The target was an antibiotic biosynthesis monooxygenase from Actinomycetota, or possibly one domain of it. Its binding site combined an exposed strand with a neighbouring helix and the loops beside them.

Target sequence: MHCSVWRFEGDPDELERRYLGMLAEIPESNHLLHVAARTPQGLLIFDTCPSADAYRAFFEPGGPVMALFEKHGLIPTSREDHPVIRAYGSFSRLDEGTPTP

Starting nanobody sequence: QVQLVESGGGLVQAGGSLRLSCAASGFTFSIYFMRWYRQAPGKEREWVAAISADGSKTYYADSVKGRFTISRDNAKNTVYLQMNSLKPEDTAVYYCNVLVDEGGGLYMTYWGQGTQVTVSA

Predicted starting complex, target first:
């Protein structure tokens, strides 16, 4: 299991708006957990994925997902990629305009 | 230390051409994607173009597709932006950037200081 932390520095209101706009265009992925959070410095995204290879394939430099980041002006200040030692818990997906609960 | 230095900007008439350069140092240039961005006064930075490490894949924003060409010379650690059929809307500071693997799972984005392009009507 793989995890990544993405940090975006800027106005949190603007970065959130850009993130939500980009999320509507993102192709389906096999992320196990995706968290986007506001910080005083901007935006933080925490992801988990079954493997580092699956994660790199989804975020291939110059690929369609990274092109969407560029289109929406989401320029990461930094990214950290780490192996996961342990993950557990229960999580309910946020209902973001889906017709079904 | 990672350094990116853009050059080749200037004043040009609409319909004209310019070639920008970005000289890179402090990292293994040949294994990284390179990108061009621009920022017009009062606007957010926008992506312009990207090129893969070996130069085999190029990507362009719709607003510049067919007019701009990104290229690279890995022997000179330099990425280029050929800008043809320039419009006043292309007036901006142009930046190159790179996301570099710093080691230990850390990646950092670096920007150059930019070069001004001004396109007169």
């Amino acid at each position: 299991m793989h995890c990544s932390v993405w940090r975006f520095e800027g106005d949190p209101d603007e970065l959130e708006r850009r993130y939500l706009g980009m999320l509507a265009e993102i192709p389906e992925s096999n992320h196990l957990l995706h968290v986007a959070a506001r910080t005083p410095q901007g935006l933080l995204i925490f992801d988990t994925c079954p493997s580092a290879d699956a994660y790199r394939a989804f975020f291939e430099p110059g690929g369609p997902v990274m092109a969407l980041f560029e289109k929406h002006g989401l320029i990461p200040t930094s990214r950290e990629d780490h192996p996961v030692i342990r993950a557990y818990g229960s999580f309910s997906r946020l209902d973001e305009g889906t017709p079904t609960p | 230390q990672v350094q990116l230095v853009e050059s080749g900007g200037g004043l040009v008439q609409a319909g004209g051409s310019l070639r920008l350069s970005c000289a890179a140092s402090g990292f293994t240039f040949s294994i990284y994607f390179m990108r061009w961005y621009r920022q017009a006064p009062g606007k957010e930075r926008e992506w312009v173009a990207a090129i893969s490490a070996d130069g085999s894949k190029t990507y362009y924003a719709d607003s510049v597709k067919g007019r701009f060409t990104i290229s690279r010379d890995n022997a000179k650690n330099t990425v280029y932006l050929q800008m043809n059929s320039l419009k006043p809307e292309d007036t901006a500071v142009y930046y190159c950037n790179v996301l570099v693997d710093e080691g230990g799972g850390l990646y950092m984005t670096y920007w150059g200081q930019g070069t001004q392009v001004t396109v007169s009507a």

Residues are numbered sequentially along each chain, without an antibody numbering scheme. Every structure and outcome here was computed, and none was confirmed by experiment.

At the start, the binder's CDR3 ran along the target's strand, with G105, Y107 and T109 making backbone hydrogen bonds to D81, R79 and T77. In CDR1, the binder's R35 formed a salt bridge with the target's helix residue E70.

The first step was L106→P in CDR3, where the leucine had rested against the target's E80. This variant was predicted to bind worse than the starting design. It could not be placed confidently on the target. Proline restricts the backbone, which probably disturbed the strand pairing on either side. The leucine stayed.

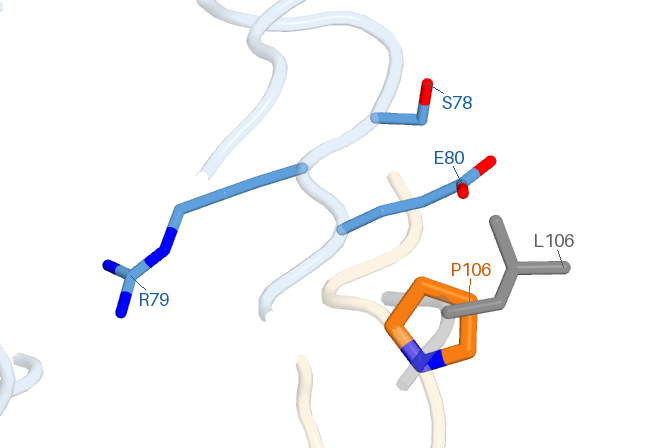
L106→P beside the target's S78, R79 and E80, with the old side chain gray, the new one orange and target residues blue. Throughout, dashed lines are the polar contacts of just the one model drawn; the text follows the consensus of the predictions, so the two can differ.

Next came L99→F, at a CDR3 position with no consistent target contact. Against the best design so far, the predicted binding was better. The new ring lay against the target's W6, M66, P76, S78 and R79. It apparently filled a partly hydrophobic space between helix and strand that leucine had left open. The edit was kept.

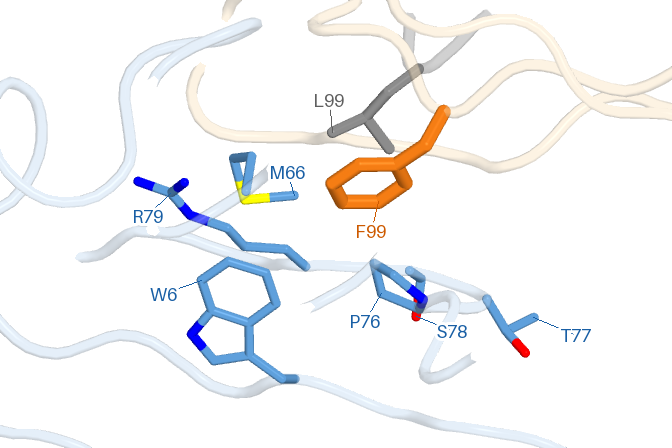
L99→F among the target's W6, M66, P76, S78 and R79.

The following step paired A53→G in CDR2 with Y107→F in CDR3. The alanine had no lasting contact, while the tyrosine packed against the target's R79 and bonded to its backbone. Together, the edits may well have tightened binding, by the prediction. G53 remained out of contact and F107 did what tyrosine had done, so the contacts neither explained the gain nor assigned it to one edit. Both were carried forward.

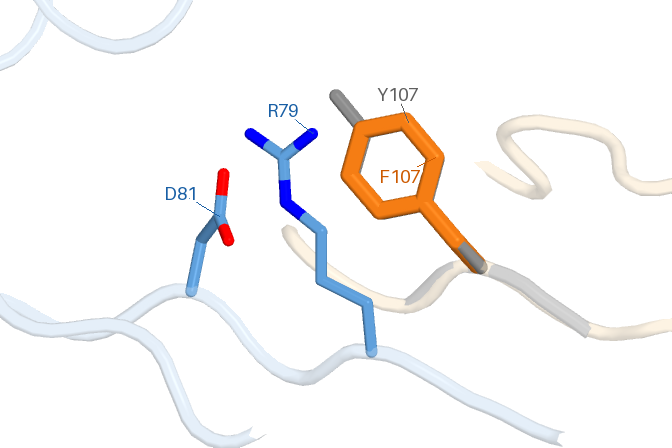
Y107→F beside the target's R79 and D81.

Y59→T changed a CDR2 tyrosine that lay against the target's E70 and K71. Built from the best design so far, it was modelled as neither a stronger nor a weaker binder. Threonine only grazed E70, and other contacts shifted: the binder's F33 left the target's M66 and A67, while its E44 gained a salt bridge to R18. Gains and losses may have cancelled. The tyrosine was retained.

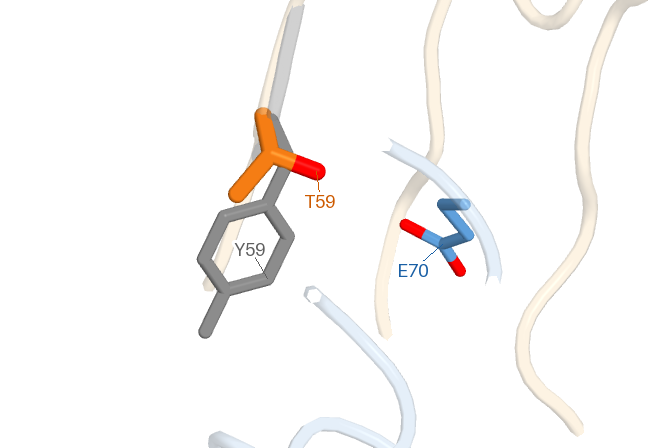
Y59→T near the target's E70, with the old binder laid onto the new pose.

F33→Q replaced a CDR1 ring that covered the target's G62, M66, A67 and E70. Here the prediction was for far worse binding. Glutamine just brushed G62, and the binder's Y59 lost its hold on E70 and K71. A neutral amide seemingly offered the helix nothing to make up for the lost packing, and the edit was dropped.

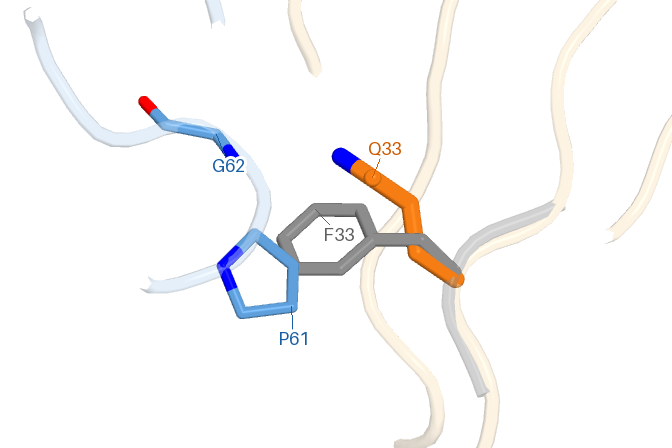
F33→Q near the target's P61 and G62, with the old binder laid onto the new pose.

M108→Q altered the CDR3 residue that sat against the target's S78. The computed binding was worse than for the best design so far. Glutamine made only glancing contact with T77 and S78, and the binder's F33 and F99 both came away from M66. The two side chains are similar in length, so the added polarity was the likelier problem. Methionine stayed.

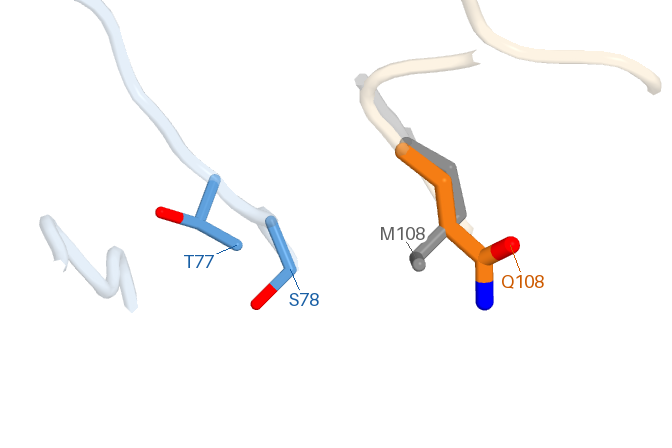
M108→Q beside the target's T77 and S78.

F33→R returned to the ring lying over the target's G62, M66, A67 and E70. Taken alone, this edit was expected to tighten binding. Arginine kept contact with M66 and formed a salt bridge with E70. In the binder's framework, Y37 met the target's I75, W47 met E70 and E44 paired with R18, although some CDR contacts were lost. Unlike glutamine, arginine combines a long stem for packing with a positive charge, which probably suited this acidic patch. It was kept.

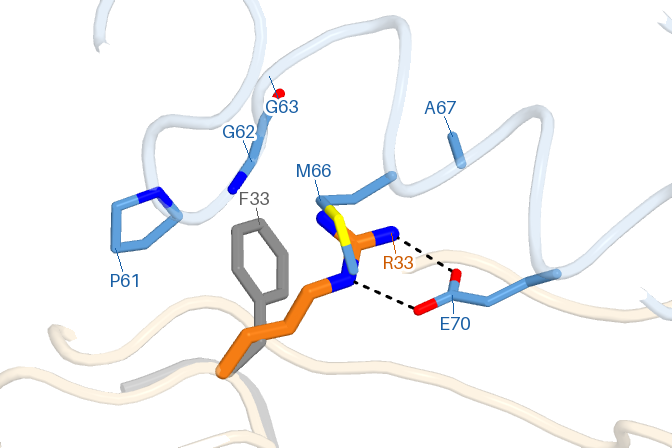
F33→R near the target's G62, M66, A67 and E70, with the old binder laid onto the new pose.

One step then combined E102→V, L106→F, F107→W and M108→F in CDR3. E102 had no regular contact, and the other three lay against the target's E80, R79 and S78, respectively. The variant was predicted to be a stronger binder than the best design so far. V102 remained out of contact, F106 reached H82 as well as E80, W107 added a hydrogen bond to D81, and F108 still covered S78. Larger rings may have covered the strand more fully, though no single edit could be credited. All four were carried forward.

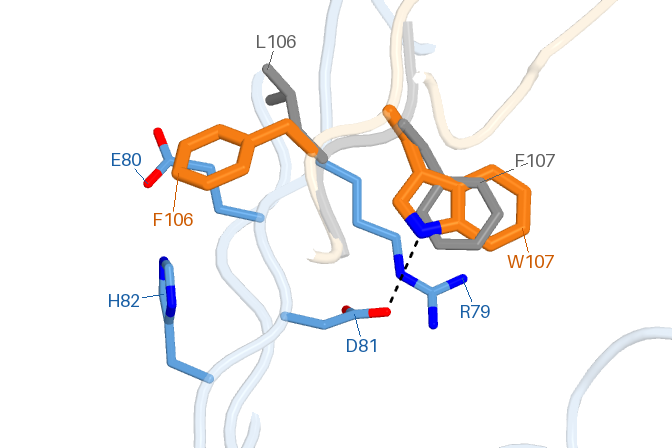
F107→W and L106→F along the target's R79, E80, D81 and H82.

R35→F replaced the CDR1 arginine that packed against the target's E70 and formed a salt bridge with it. The modelled binding turned out far worse, and no reliable pose emerged. A neutral ring cannot pair with a carboxylate, so the missing charge was a likely cause, even with R33 nearby. Arginine was retained.

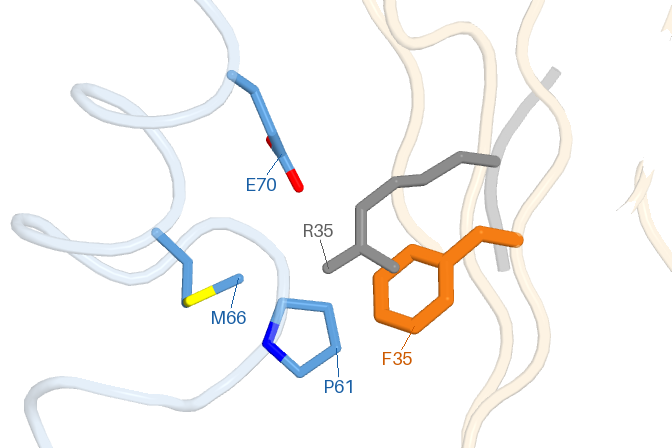
R35→F near the target's P61, M66 and E70.

N97→G and F99→Y were made together in CDR3. The asparagine had grazed the target's I75, and the phenylalanine sat against W6, P76, S78 and R79. Relative to the best design so far, predicted binding was far worse. The binder's placement became uncertain. The added hydroxyl may have crowded a snug pocket, or glycine may have loosened the base of the loop; this step could not separate the two. Neither edit was kept.

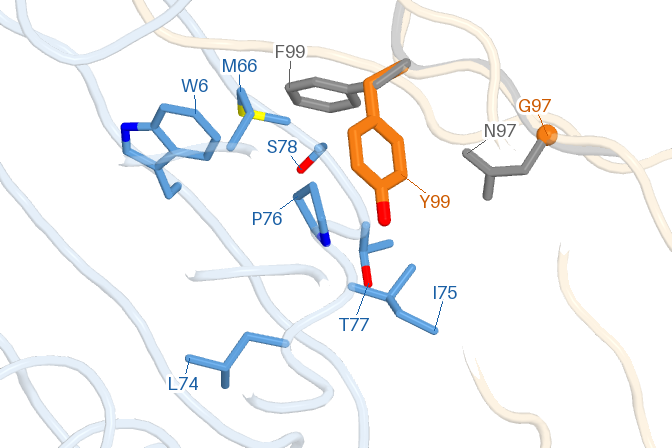
F99→Y and N97→G near the target's W6, M66, I75 and P76, with the variant laid onto the earlier design's pose.

Y59→E changed a tyrosine that by now rested on the target's A67. On its own, the edit was expected to weaken binding greatly. It put a negative charge close to the target's E70. The binder's E44 also ended up near the target's E14, and its R33 lost contact with M66. Since neutral threonine had been tolerated earlier, repulsion seemed a better explanation than the missing ring. The edit was discarded.

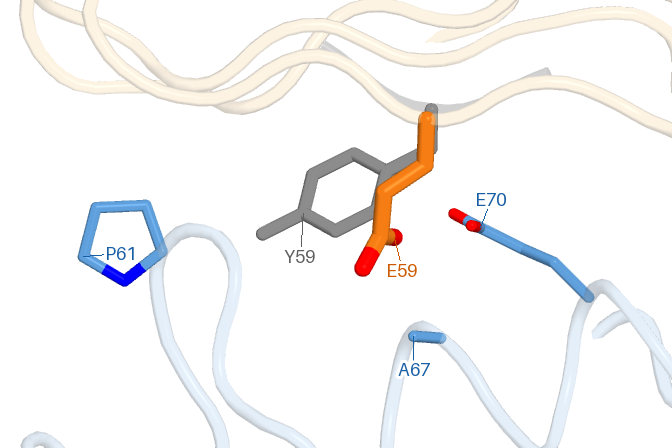
Y59→E near the target's P61, A67 and E70.

The next step combined F99→L, F106→N, W107→F and T109→Y in CDR3. F99 had occupied the pocket by the target's W6, F106 covered E80 and H82, W107 held R79 and D81, and T109 bonded to the backbone of P76 and T77. This variant was computed to be a far weaker binder than the best design so far. It had no dependable pose. Undoing the earlier gain at position 99 plausibly contributed, but any of the edits could have mattered. None was kept.

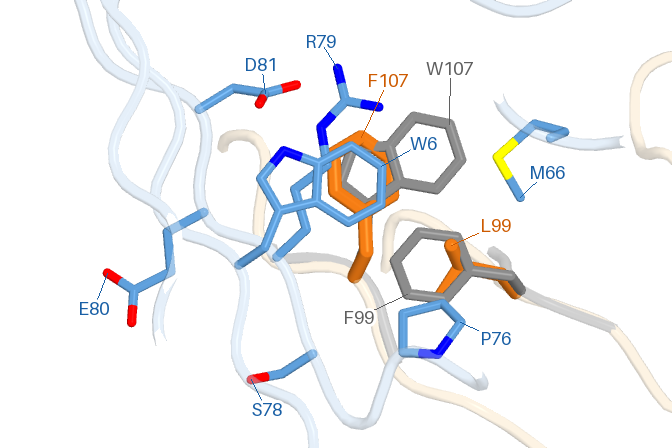
W107→F and F99→L near the target's W6, M66, R79 and D81, with the variant laid onto the earlier design's pose.

Another combination joined S52→Q in CDR2 with F99→L, F106→N and T109→G. The serine had only skimmed the target's E60, while the others held the pocket and strand as just described. The prediction was for far worse binding, with no settled placement. Leucine probably underfilled the pocket, and glycine removed the threonine hydroxyl available to bond with the target's P76, but the causes could not be untangled. These edits were dropped too.

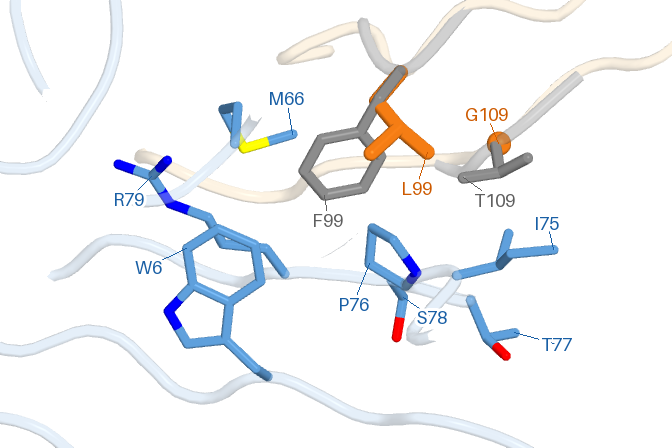
F99→L and T109→G near the target's W6, P76, T77 and R79, with the variant laid onto the earlier design's pose.

F99→T changed only the ring lying against the target's W6, P76, S78 and R79. Compared with the best design so far, modelled binding was far worse. No trustworthy pose remained. A short, polar side chain presumably could not span the pocket, and phenylalanine stayed.

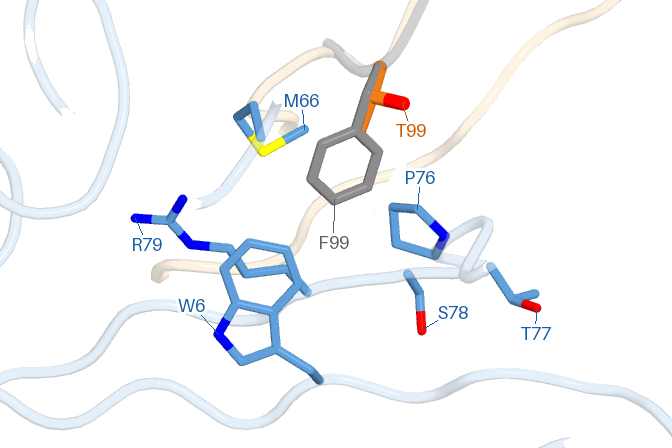
F99→T near the target's W6, P76, S78 and R79, with the variant laid onto the earlier design's pose.

F106→N was then tried by itself, replacing the ring over the target's E80 and H82. By the prediction, it may well have bound as tightly as the best design so far. Asparagine made only light contact with R79 and E80, so the ring's packing seemed dispensable. Read alongside the proline result, this suggested that backbone shape mattered more here than side chain, and that this edit alone had not sunk the two earlier combinations. F106 was retained.

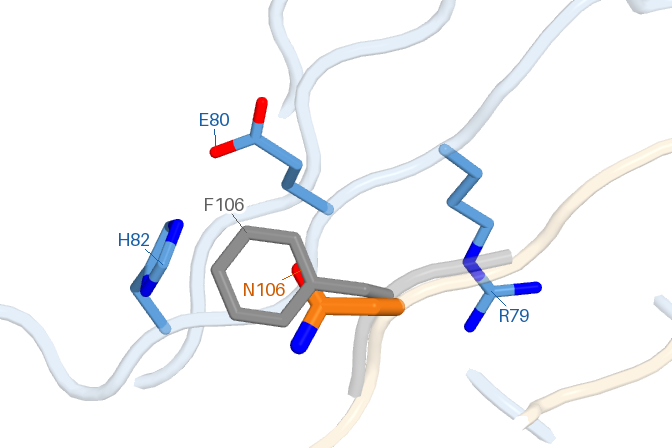
F106→N beside the target's R79, E80 and H82.

W107→Y replaced the tryptophan that lay along the target's R79, paired with its backbone and hydrogen-bonded to D81. The resulting variant was predicted to be a far weaker binder. It could not be positioned with confidence. Losing the D81 bond or the broader ring may have contributed. However, the starting design had docked with tyrosine here, so the contacts did not fully explain the size of the drop. Tryptophan stayed.

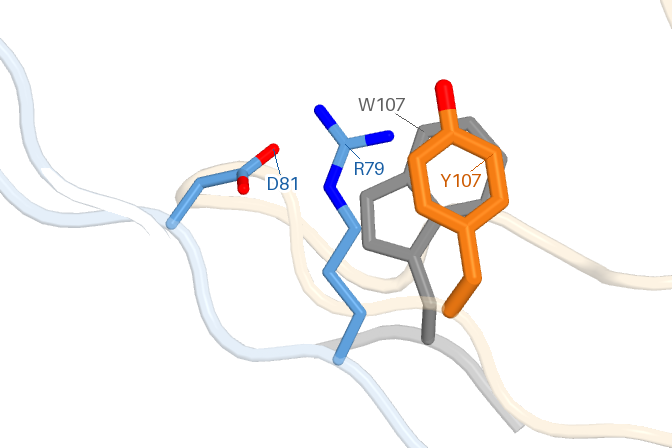
W107→Y beside the target's R79 and D81, with the variant laid onto the earlier design's pose.

F99→P again replaced the ring nestled among the target's W6, P76, S78 and R79. The computed binding was far worse, and the pose was unresolved. Proline likely left the pocket empty and may also have bent CDR3. It was not kept.

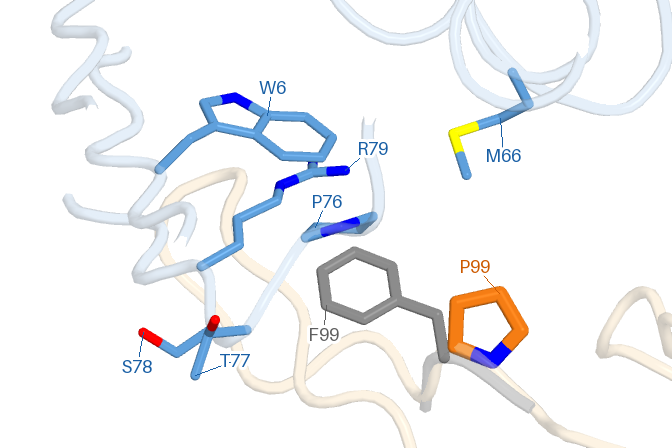
F99→P near the target's W6, P76, S78 and R79, with the variant laid onto the earlier design's pose.

F99→G removed that same pocket-filling side chain altogether. Set against the best design so far, predicted binding was far worse. No convincing pose was found. As with threonine and proline, the lost packing was the simplest explanation, and the edit was dropped.

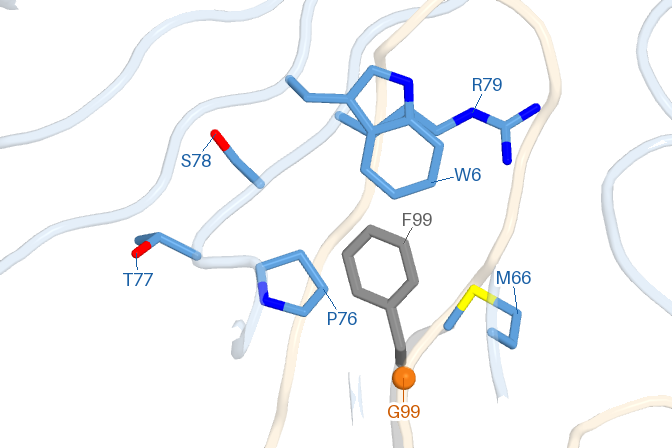
F99→G near the target's W6, P76, S78 and R79, with the variant laid onto the earlier design's pose.

The best design overall carried F33→R, A53→G, L99→F, E102→V, L106→F, Y107→W (by way of phenylalanine) and M108→F. It was predicted to bind far better than the start, with a confidently modelled interface.

Final nanobody sequence: QVQLVESGGGLVQAGGSLRLSCAASGFTFSIYRMRWYRQAPGKEREWVAAISGDGSKTYYADSVKGRFTISRDNAKNTVYLQMNSLKPEDTAVYYCNVFVDVGGGFWFTYWGQGTQVTVSA

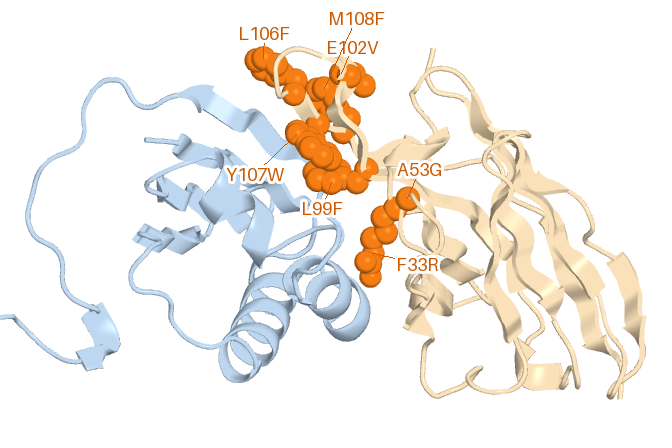
The whole final complex, with the target pale blue, the binder pale orange and side chains that differ from the start as orange spheres.

Against this target, the predictions favored phenylalanine at binder position 99, filling the pocket formed by the target's W6, P76, S78 and R79. They favored arginines at binder positions 33 and 35, both pairing with the target's E70, with R33 also reaching E60. The binder's CDR3 lay along the target's strand, held by backbone bonds from G105, W107 and T109. Tryptophan was preferred to tyrosine at 107, and a hydrophobic side chain to glutamine at 108. Positions 106 and 59 were more forgiving, accepting asparagine and threonine, respectively.

The predictions argued against a smaller side chain at 99, proline at 106, glutamine at 33, loss of the arginine at 35, and a negative charge at 59, close to the target's E70.